# Reading a minibinder's interface with NrdR

The surface this binder covers lies on the ATP-cone domain of NrdR, a transcriptional repressor from Desulfatibacillum aliphaticivorans. It is mostly helical, with nonpolar patches among charged side chains and strands and loops at its edges.

Target sequence: LVIIKKDGRREVFNGEKVRAGMLRACEKRNISVHVIDEFIEQLERDLRETGEKEVPSHQVGEAIMNKLHELDDVAYVRFASVYREFKHVND

Starting minibinder, 89 residues: MRELIKRLLDAANDDADAALKDKEITKKQYNKFKKQIKETEKLNKKAKTDDEFASALALAEKVLGAIMKIRFDALWQKLAGITAAEFMN

Computed backbone of the complex, before any changes:
């Protein structure tokens, strides 16, 4: 599974970087690590099942934001601090 | 709305404390963040109109966001040698 970064670089999907970010966002929140691990595994599977060889990085970011919004409003805002600033600079 | 803003400010307190403990911010930055949080807590407690709540929410998101940007930069620098912006792009 290959991720297309905004600048056009290609990078293999790295679940460990995603996991670290989500766990930081969920610090001191009542959210199980197993929920995060399960989400990341399902996300990678879902992206591969679309049949696309390459997936834009913003699609991954949106999936993370949607999941955090479902799980916890503090975790959502914490992660949004870096995601939204990057996205909204281009809006 | 008051309850959400309180949760965000409580998290900002915790994240500022953690950032100082982990040496991700200076004592001067820490004191500035704590002052901003306390001022926003006062606004949240006094808020009555939708505009007042919107202002308090924006300030809470801003201070939490500023702290978390520093904390995410430190996280991904340690893990992969990249900034939070590089991770998100």
């Amino acid at each position: 599974l290959v991720i297309i970064k905004k600048d056009g670089r290609r990078e293999v999907f790295n679940g460990e970087k995603v996991r670290a970010g989500m766990l930081r966002a969920c610090e001191k929140r009542n959210i199980s690590v197993h929920v995060i691990d399960e989400f990341i595994e399902q996300l990678e599977r879902d992206l591969r099942e679309t049949g696309e060889k390459e997936v834009p990085s913003h699609q991954v970011g949106e999936a993370i934001m949607n999941k955090l919004h479902e799980l916890d409003d503090v975790a959502y805002v914490r992660f949004a601090s870096v995601y939204r600033e990057f996205k909204h600079v281009n809006d | 709305m008051r309850e959400l803003i309180k949760r965000l400010l409580d998290a900002a307190n915790d994240d500022a404390d953690a950032a100082l403990k982990d040496k991700e911010i200076t004592k001067k930055q820490y004191n500035k963040f704590k002052k901003q949080i306390k001022e926003t807590e006062k606004l949240n407690k006094k808020a009555k109109t939708d505009d007042e709540f919107a202002s308090a929410l924006a300030l809470a998101e801003k201070v939490l966001g500023a702290i978390m940007k520093i904390r995410f930069d430190a996280l991904w620098q340690k893990l992969a040698g990249i900034t939070a912006a590089e991770f998100m792009n």

All structures and binding outcomes here come from computation, not measurement. Each variant is compared with the parent sequence, meaning the best design so far. Target residues are always labelled as such; all others belong to the binder.

## Arg71→Tyr and Glu86→Asn

Is this binder improved by these mutations? It appears not; predicted binding worsens. In helix 3, Tyr71 still touches target Arg24 but gives up arginine's backbone hydrogen bond to it and the salt bridge to target Glu27. In helix 4, Asn86 gains hydrogen bonds to target Lys5 and Arg9. The loss at 71 may outweigh that gain.

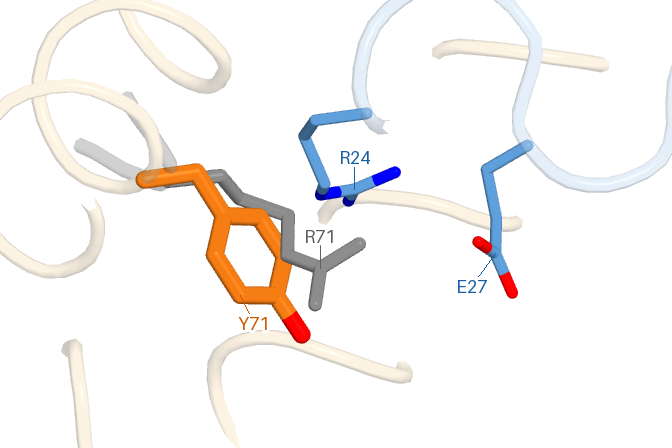
Arg71→Tyr beside target Arg24 and Glu27, with the old side chain gray, the new one orange and target residues blue. Throughout, dashed lines are the polar contacts of just the one model drawn; the discussion ignores those that don't recur across predictions.

## Glu86→Asp and Met88→Phe

Is this pair favourable or unfavourable for predicted binding? Favourable, and it becomes the parent sequence. Glu86 only grazes target Lys5, whereas the shorter Asp86 makes a backbone hydrogen bond to it and a salt bridge to target Arg9, despite nearing target Glu11. Phe88 keeps methionine's contacts with target Phe79, Val82 and Tyr83 and adds target Phe86, plausibly suiting this aromatic patch. Either mutation could be responsible.

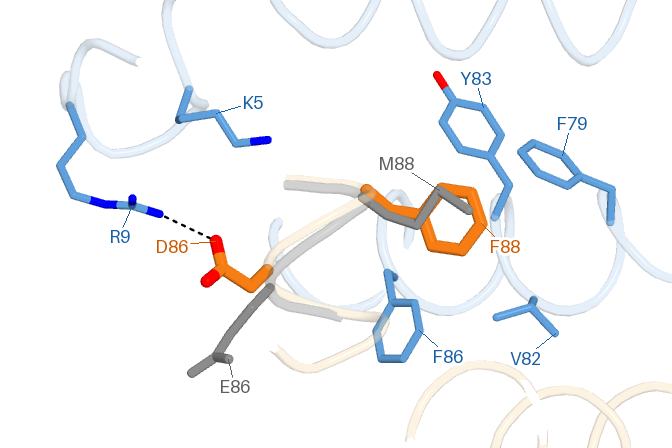
Met88→Phe and Glu86→Asp with target Lys5, Arg9, Phe79, Val82, Tyr83 and Phe86.

## Asp15→Glu and Lys69→Ala

Does this variant outperform the parent sequence? No, it is predicted to bind far worse. Glu15, in helix 1, retains the salt bridge to target Arg78. Ala69, in helix 3, loses most of lysine's contact with target Val82 and Phe86, and Arg71 loses its bridge to target Glu27. Both losses may contribute.

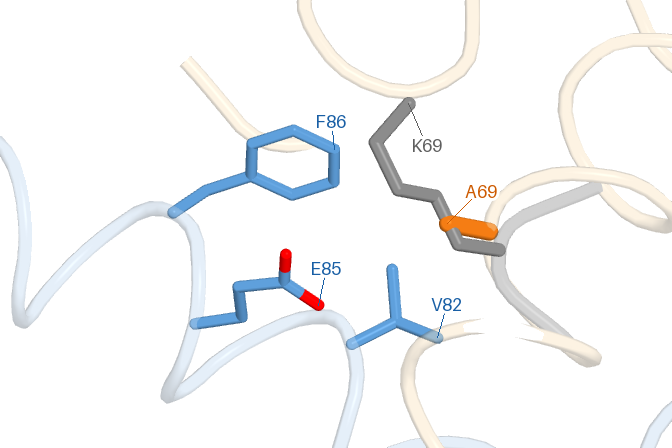
Lys69→Ala with target Val82, Glu85 and Phe86.

## Leu79→Met and Phe88→Ala

Do these mutations improve the binder? Apparently not; predicted binding is about the same, so the parent stays. Met79, in helix 3, extends leucine's contact with target Lys17 to target Glu16 and Ala20, while Ala88 leaves the aromatic patch. Gains at 79 and elsewhere may offset that loss.

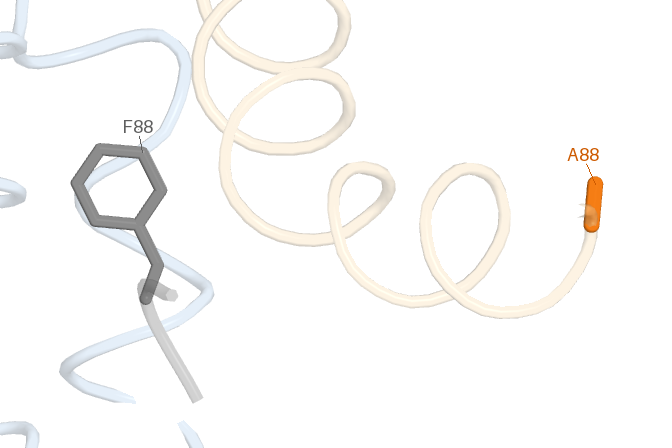
Phe88→Ala, with the old binder overlaid on the new pose and no target residue near enough to draw.

## Met68→Phe and Ala85→Leu

Are these changes favourable or unfavourable? Unfavourable, the prediction says. Phe68, in helix 3, adds target Ala25 and Val82 to methionine's contacts with target Arg24 and Arg78. However, Leu85 loses alanine's contact with target Phe86, Arg71 and Phe72 stop nestling against target Arg24, and Trp76 loses its hydrogen bond. The added bulk may displace useful neighbours.

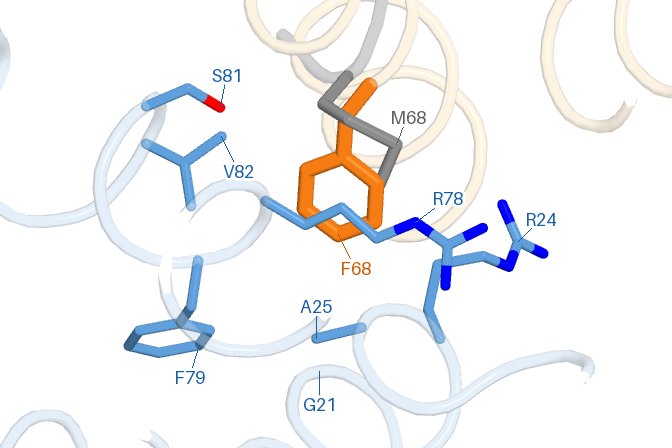
Met68→Phe among target Arg24, Ala25, Arg78 and Val82.

## Glu61→Phe and Ala84→Phe

Does this variant outdo its parent? No, it underperforms in the prediction. Phe61, in helix 3, rests on target Val77, which glutamate only brushes. Phe84, in helix 4, trades target Phe86 for target Phe79, Val82 and Tyr83, while Phe88 loses target Val82. The two helix 4 rings may be competing for one patch.

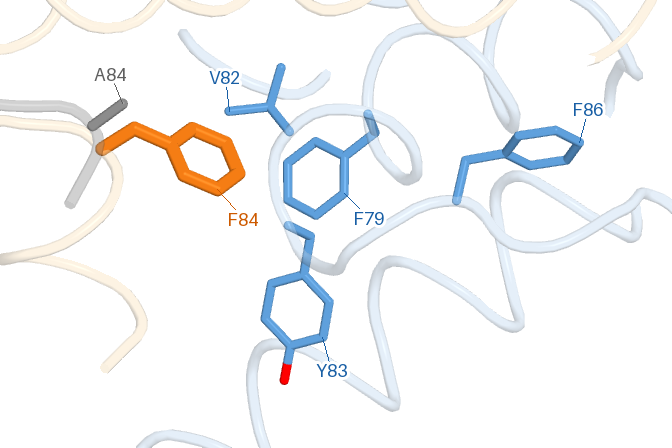
Ala84→Phe with target Phe79, Val82, Tyr83 and Phe86.

## Leu4→Phe and Gly65→Thr

Is the binder improved by this pair? It appears not; predicted binding hardly changes. Phe4, in helix 1, keeps target Asp73 and also reaches target Val77. Where glycine in helix 3 makes little contact, Thr65 hydrogen-bonds to target Ser81 and touches target Glu85. These extra contacts bring no evident benefit.

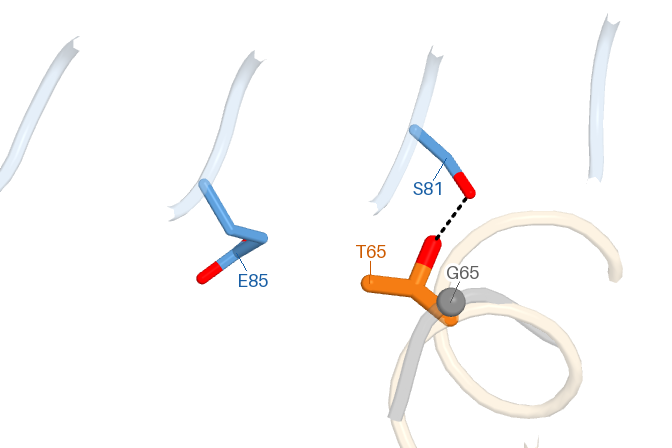
Gly65→Thr with target Ser81 and Glu85.

## Leu4→Phe and Asp14→Ser

Is this combination favourable or unfavourable? Neither; it looks neutral for predicted binding. Phe4 again reaches target Val77, and Ser14, also in helix 1, replaces aspartate's contact with target Lys28 by a hydrogen bond. Both positions seem tolerant of these changes.

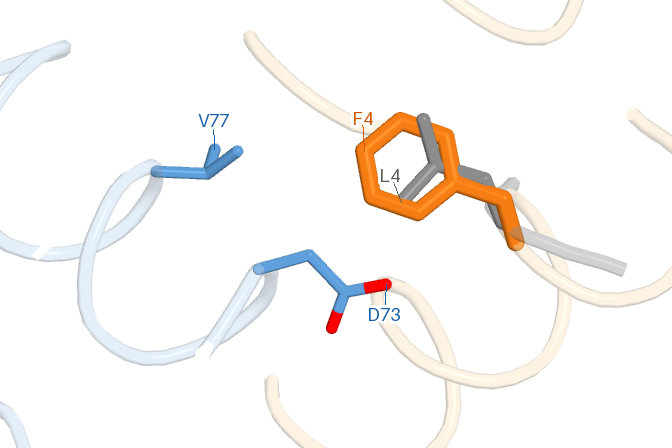
Leu4→Phe with target Asp73 and Val77.

## Phe72→Leu and Leu75→Phe

Does this helix 3 variant outperform the parent sequence? No, its predicted binding is far worse. Leu72 keeps target Arg24 and Val82 but loses target Gly21 and Phe79. Phe75 merely retains leucine's partners, target Ala20 and Arg24, and Trp76 loses its hydrogen bond. Glycine leaves room on a helix surface, which a ring at 72 probably fills better than leucine.

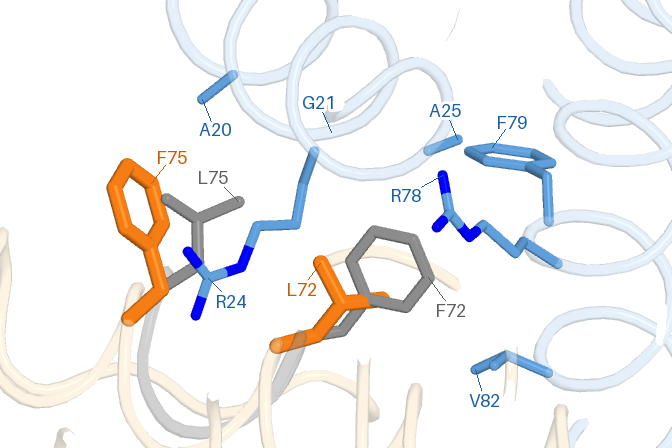
Phe72→Leu and Leu75→Phe with target Ala20, Gly21, Arg24, Phe79 and Val82.

## Trp76→Tyr and Ala80→Phe

Do these mutations improve the binder? It appears so; predicted binding strengthens, making this the new parent sequence. In helix 3, Tyr76 keeps tryptophan's contacts and hydrogen-bonds to the backbone of target Gly21 as well as Lys17. Phe80 expands alanine's contact with target Lys17 to target Glu16 and Ala20. Together they seem to cover this target helix more fully, though their shares cannot be separated.

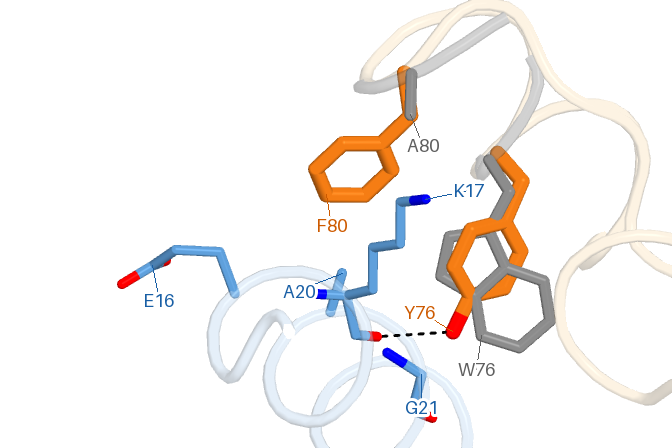
Trp76→Tyr and Ala80→Phe with target Glu16, Lys17, Ala20 and Gly21.

## Leu64→Phe and Phe87→Tyr

Is this pair favourable or unfavourable for predicted binding? Unfavourable. The pose shifts, and Phe64, in helix 3, adds target Val74 and Val77 to its contact with target Arg78. In helix 4, Tyr87 abandons target Val18, Phe79 and the hydrogen bond to target Lys5, turning to target Glu11 and the backbone of target Asn14. Its hydroxyl may be unwelcome in the nonpolar site.

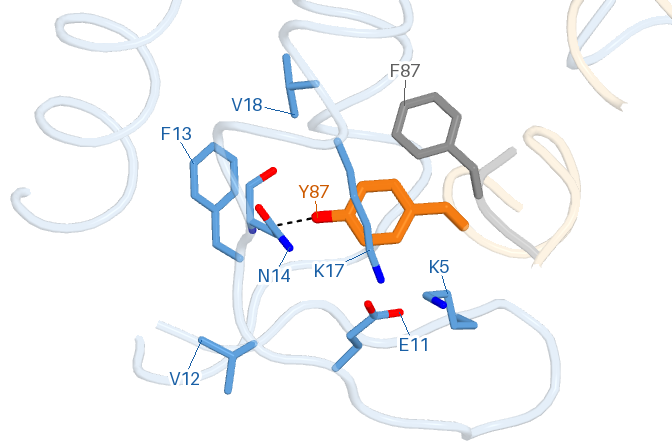
Phe87→Tyr with target Lys5, Glu11, Asn14, Lys17 and Val18.

## Arg71→Ala and Tyr76→Ala

Does this variant beat its parent? No, it is predicted to underperform. Ala71 only skims target Arg24 and cannot bridge to target Glu27, while Ala76 loses tyrosine's hold on target Lys17 and Gly21. Alanine is probably too short at one or both sites.

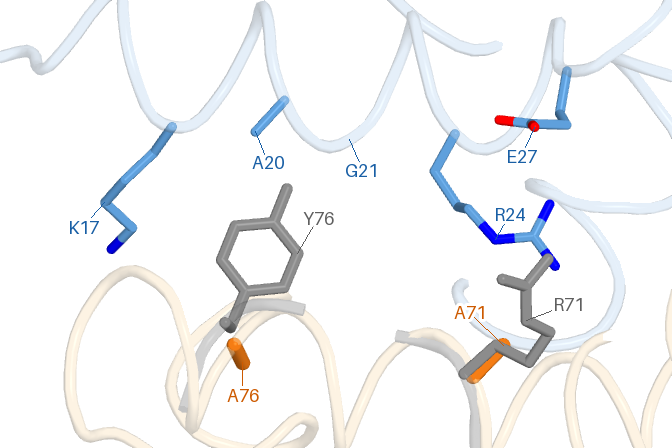
Arg71→Ala and Tyr76→Ala with target Lys17, Gly21, Arg24 and Glu27.

## Leu4→Phe and Phe72→Tyr

Is the binder improved by these mutations? Seemingly not; predicted binding stays level. Phe4 once more adds target Val77. Tyr72 preserves the ring's contacts and hydrogen-bonds to the backbone of target Gly21, while Tyr76 stops lying against that glycine, perhaps an even exchange.

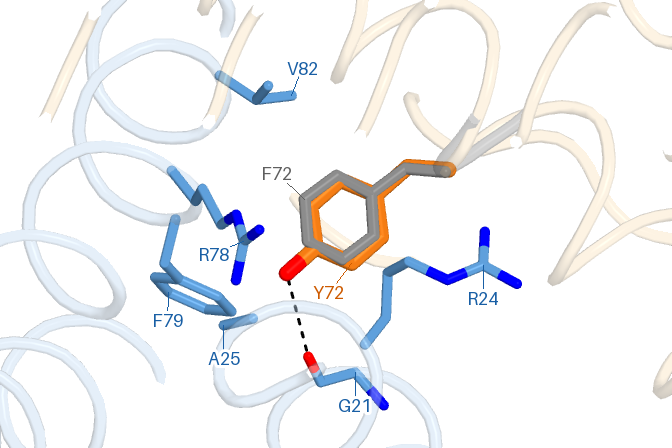
Phe72→Tyr with target Gly21, Arg24, Phe79 and Val82.

## Leu8→Met and Asn89→Pro

Are these changes favourable or unfavourable? Unfavourable for modelled binding. Met8, in helix 1, keeps target Val77 but loses target Val74. At the binder's tail, Pro89 still bonds to target Ser57 but loses asparagine's backbone pairing with target Lys6, possibly because proline has no amide hydrogen to donate. Either loss could matter.

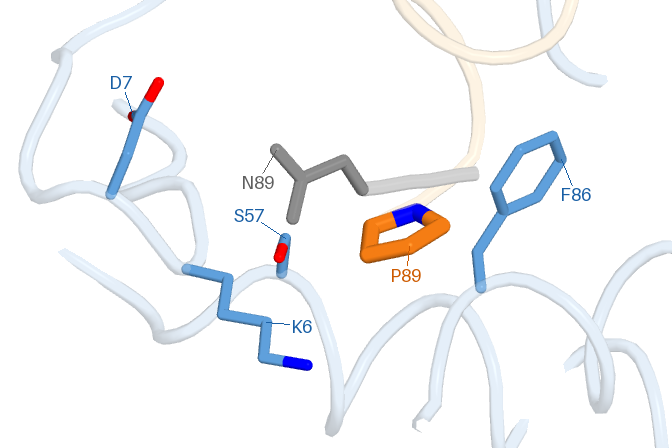
Asn89→Pro with target Lys6 and Ser57.

## Phe72→Tyr and Ala85→Asp

Does this variant outperform the parent sequence? No, they are predicted to perform alike. Tyr72 hydrogen-bonds to the backbone of target Gly21 and Ala25 but loses target Phe79. Asp85 touches target Phe86 as alanine does, and its charge finds no partner.

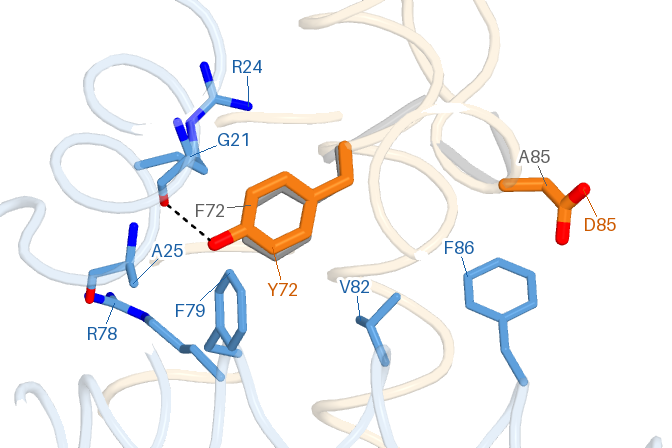
Phe72→Tyr and Ala85→Asp with target Gly21, Ala25, Phe79 and Phe86.

## Ile82→Trp and Phe88→Gly

Does this pair improve the binder? It appears not; predicted binding worsens greatly. Trp82, in the loop before helix 4, loses isoleucine's contact with target Lys17, and Gly88 vacates the aromatic patch. Since the Ala88 variant holds level, the missing ring alone may not explain this; glycine's flexibility or tryptophan's bulk could also unsettle the region.

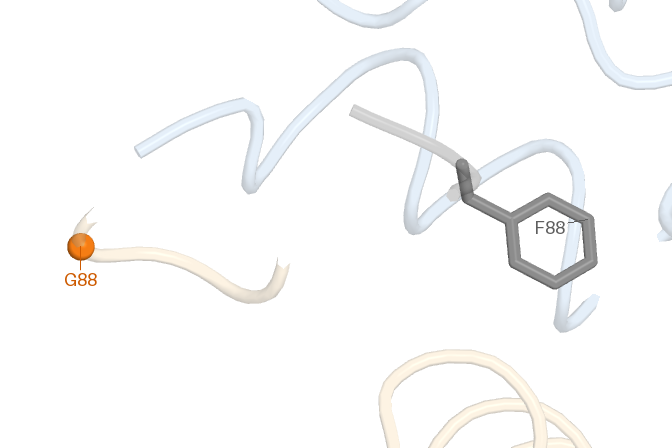
Phe88→Gly, with the old binder overlaid on the new pose and no target residue within drawing range.

## Lys69→Gln and Phe72→Tyr

Is this combination favourable or unfavourable? Neither; the prediction looks neutral. Gln69 exchanges the salt bridge that lysine makes with target Glu85 in this parent for a hydrogen bond to the backbone of target Arg84. Tyr72 keeps the ring's contacts and again bonds to target Gly21 and Ala25. A positive charge at 69 seems dispensable.

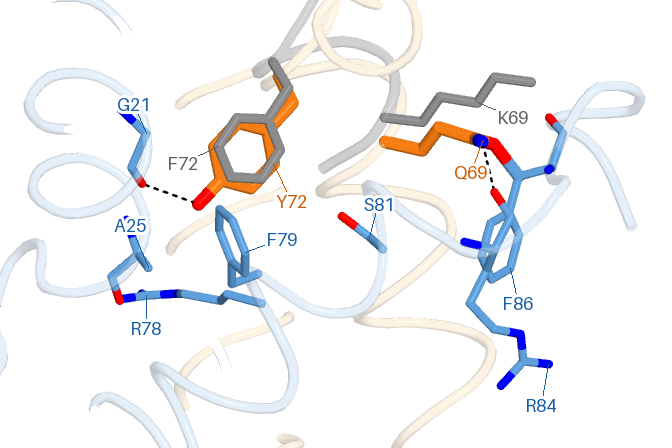
Phe72→Tyr and Lys69→Gln with target Gly21, Ala25, Phe79 and Arg84.

## What this target asks of a binder

The best design carries Trp76→Tyr, Ala80→Phe, Glu86→Asp and Met88→Phe. It is predicted to bind far better than the start, with a confidently modelled interface.

Final sequence: MRELIKRLLDAANDDADAALKDKEITKKQYNKFKKQIKETEKLNKKAKTDDEFASALALAEKVLGAIMKIRFDALYQKLFGITAADFFN

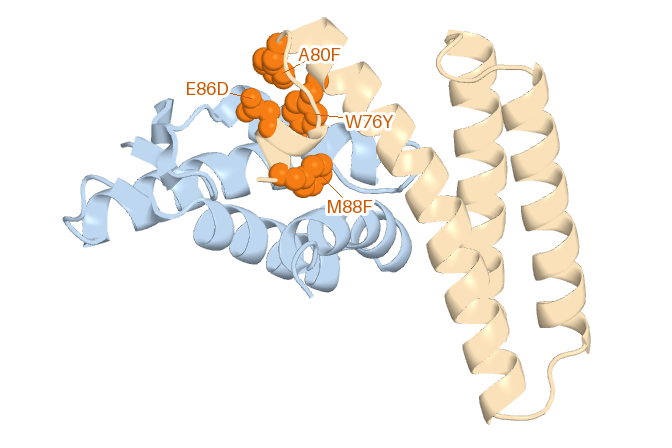
The final complex, with the target pale blue, the binder pale orange and the side chains changed from the start as orange spheres.

Because mutations come in pairs, single-position lessons are inferences. The predictions favour an interface carried by helices 3 and 4. Position 72 suits Phe or Tyr over target Gly21, with Tyr76 and Phe80 covering the helix around target Lys17 and Arg71 reaching target Glu27. Phe87 suits target Val18 and Phe79, and Phe88 fits the aromatic patch, though it may not be essential. Asp86 meets target Arg9, and position 89 appears to need a backbone free to pair with target Lys6.

The predictions argue against shortening 69, 71 or 76 to alanine, and against Leu72, Tyr87, Pro89 or Trp82 with Gly88. Variants adding rings at 61, 64, 68, 75 or 84 also fare worse, so extra bulk and contact do not by themselves improve predicted binding.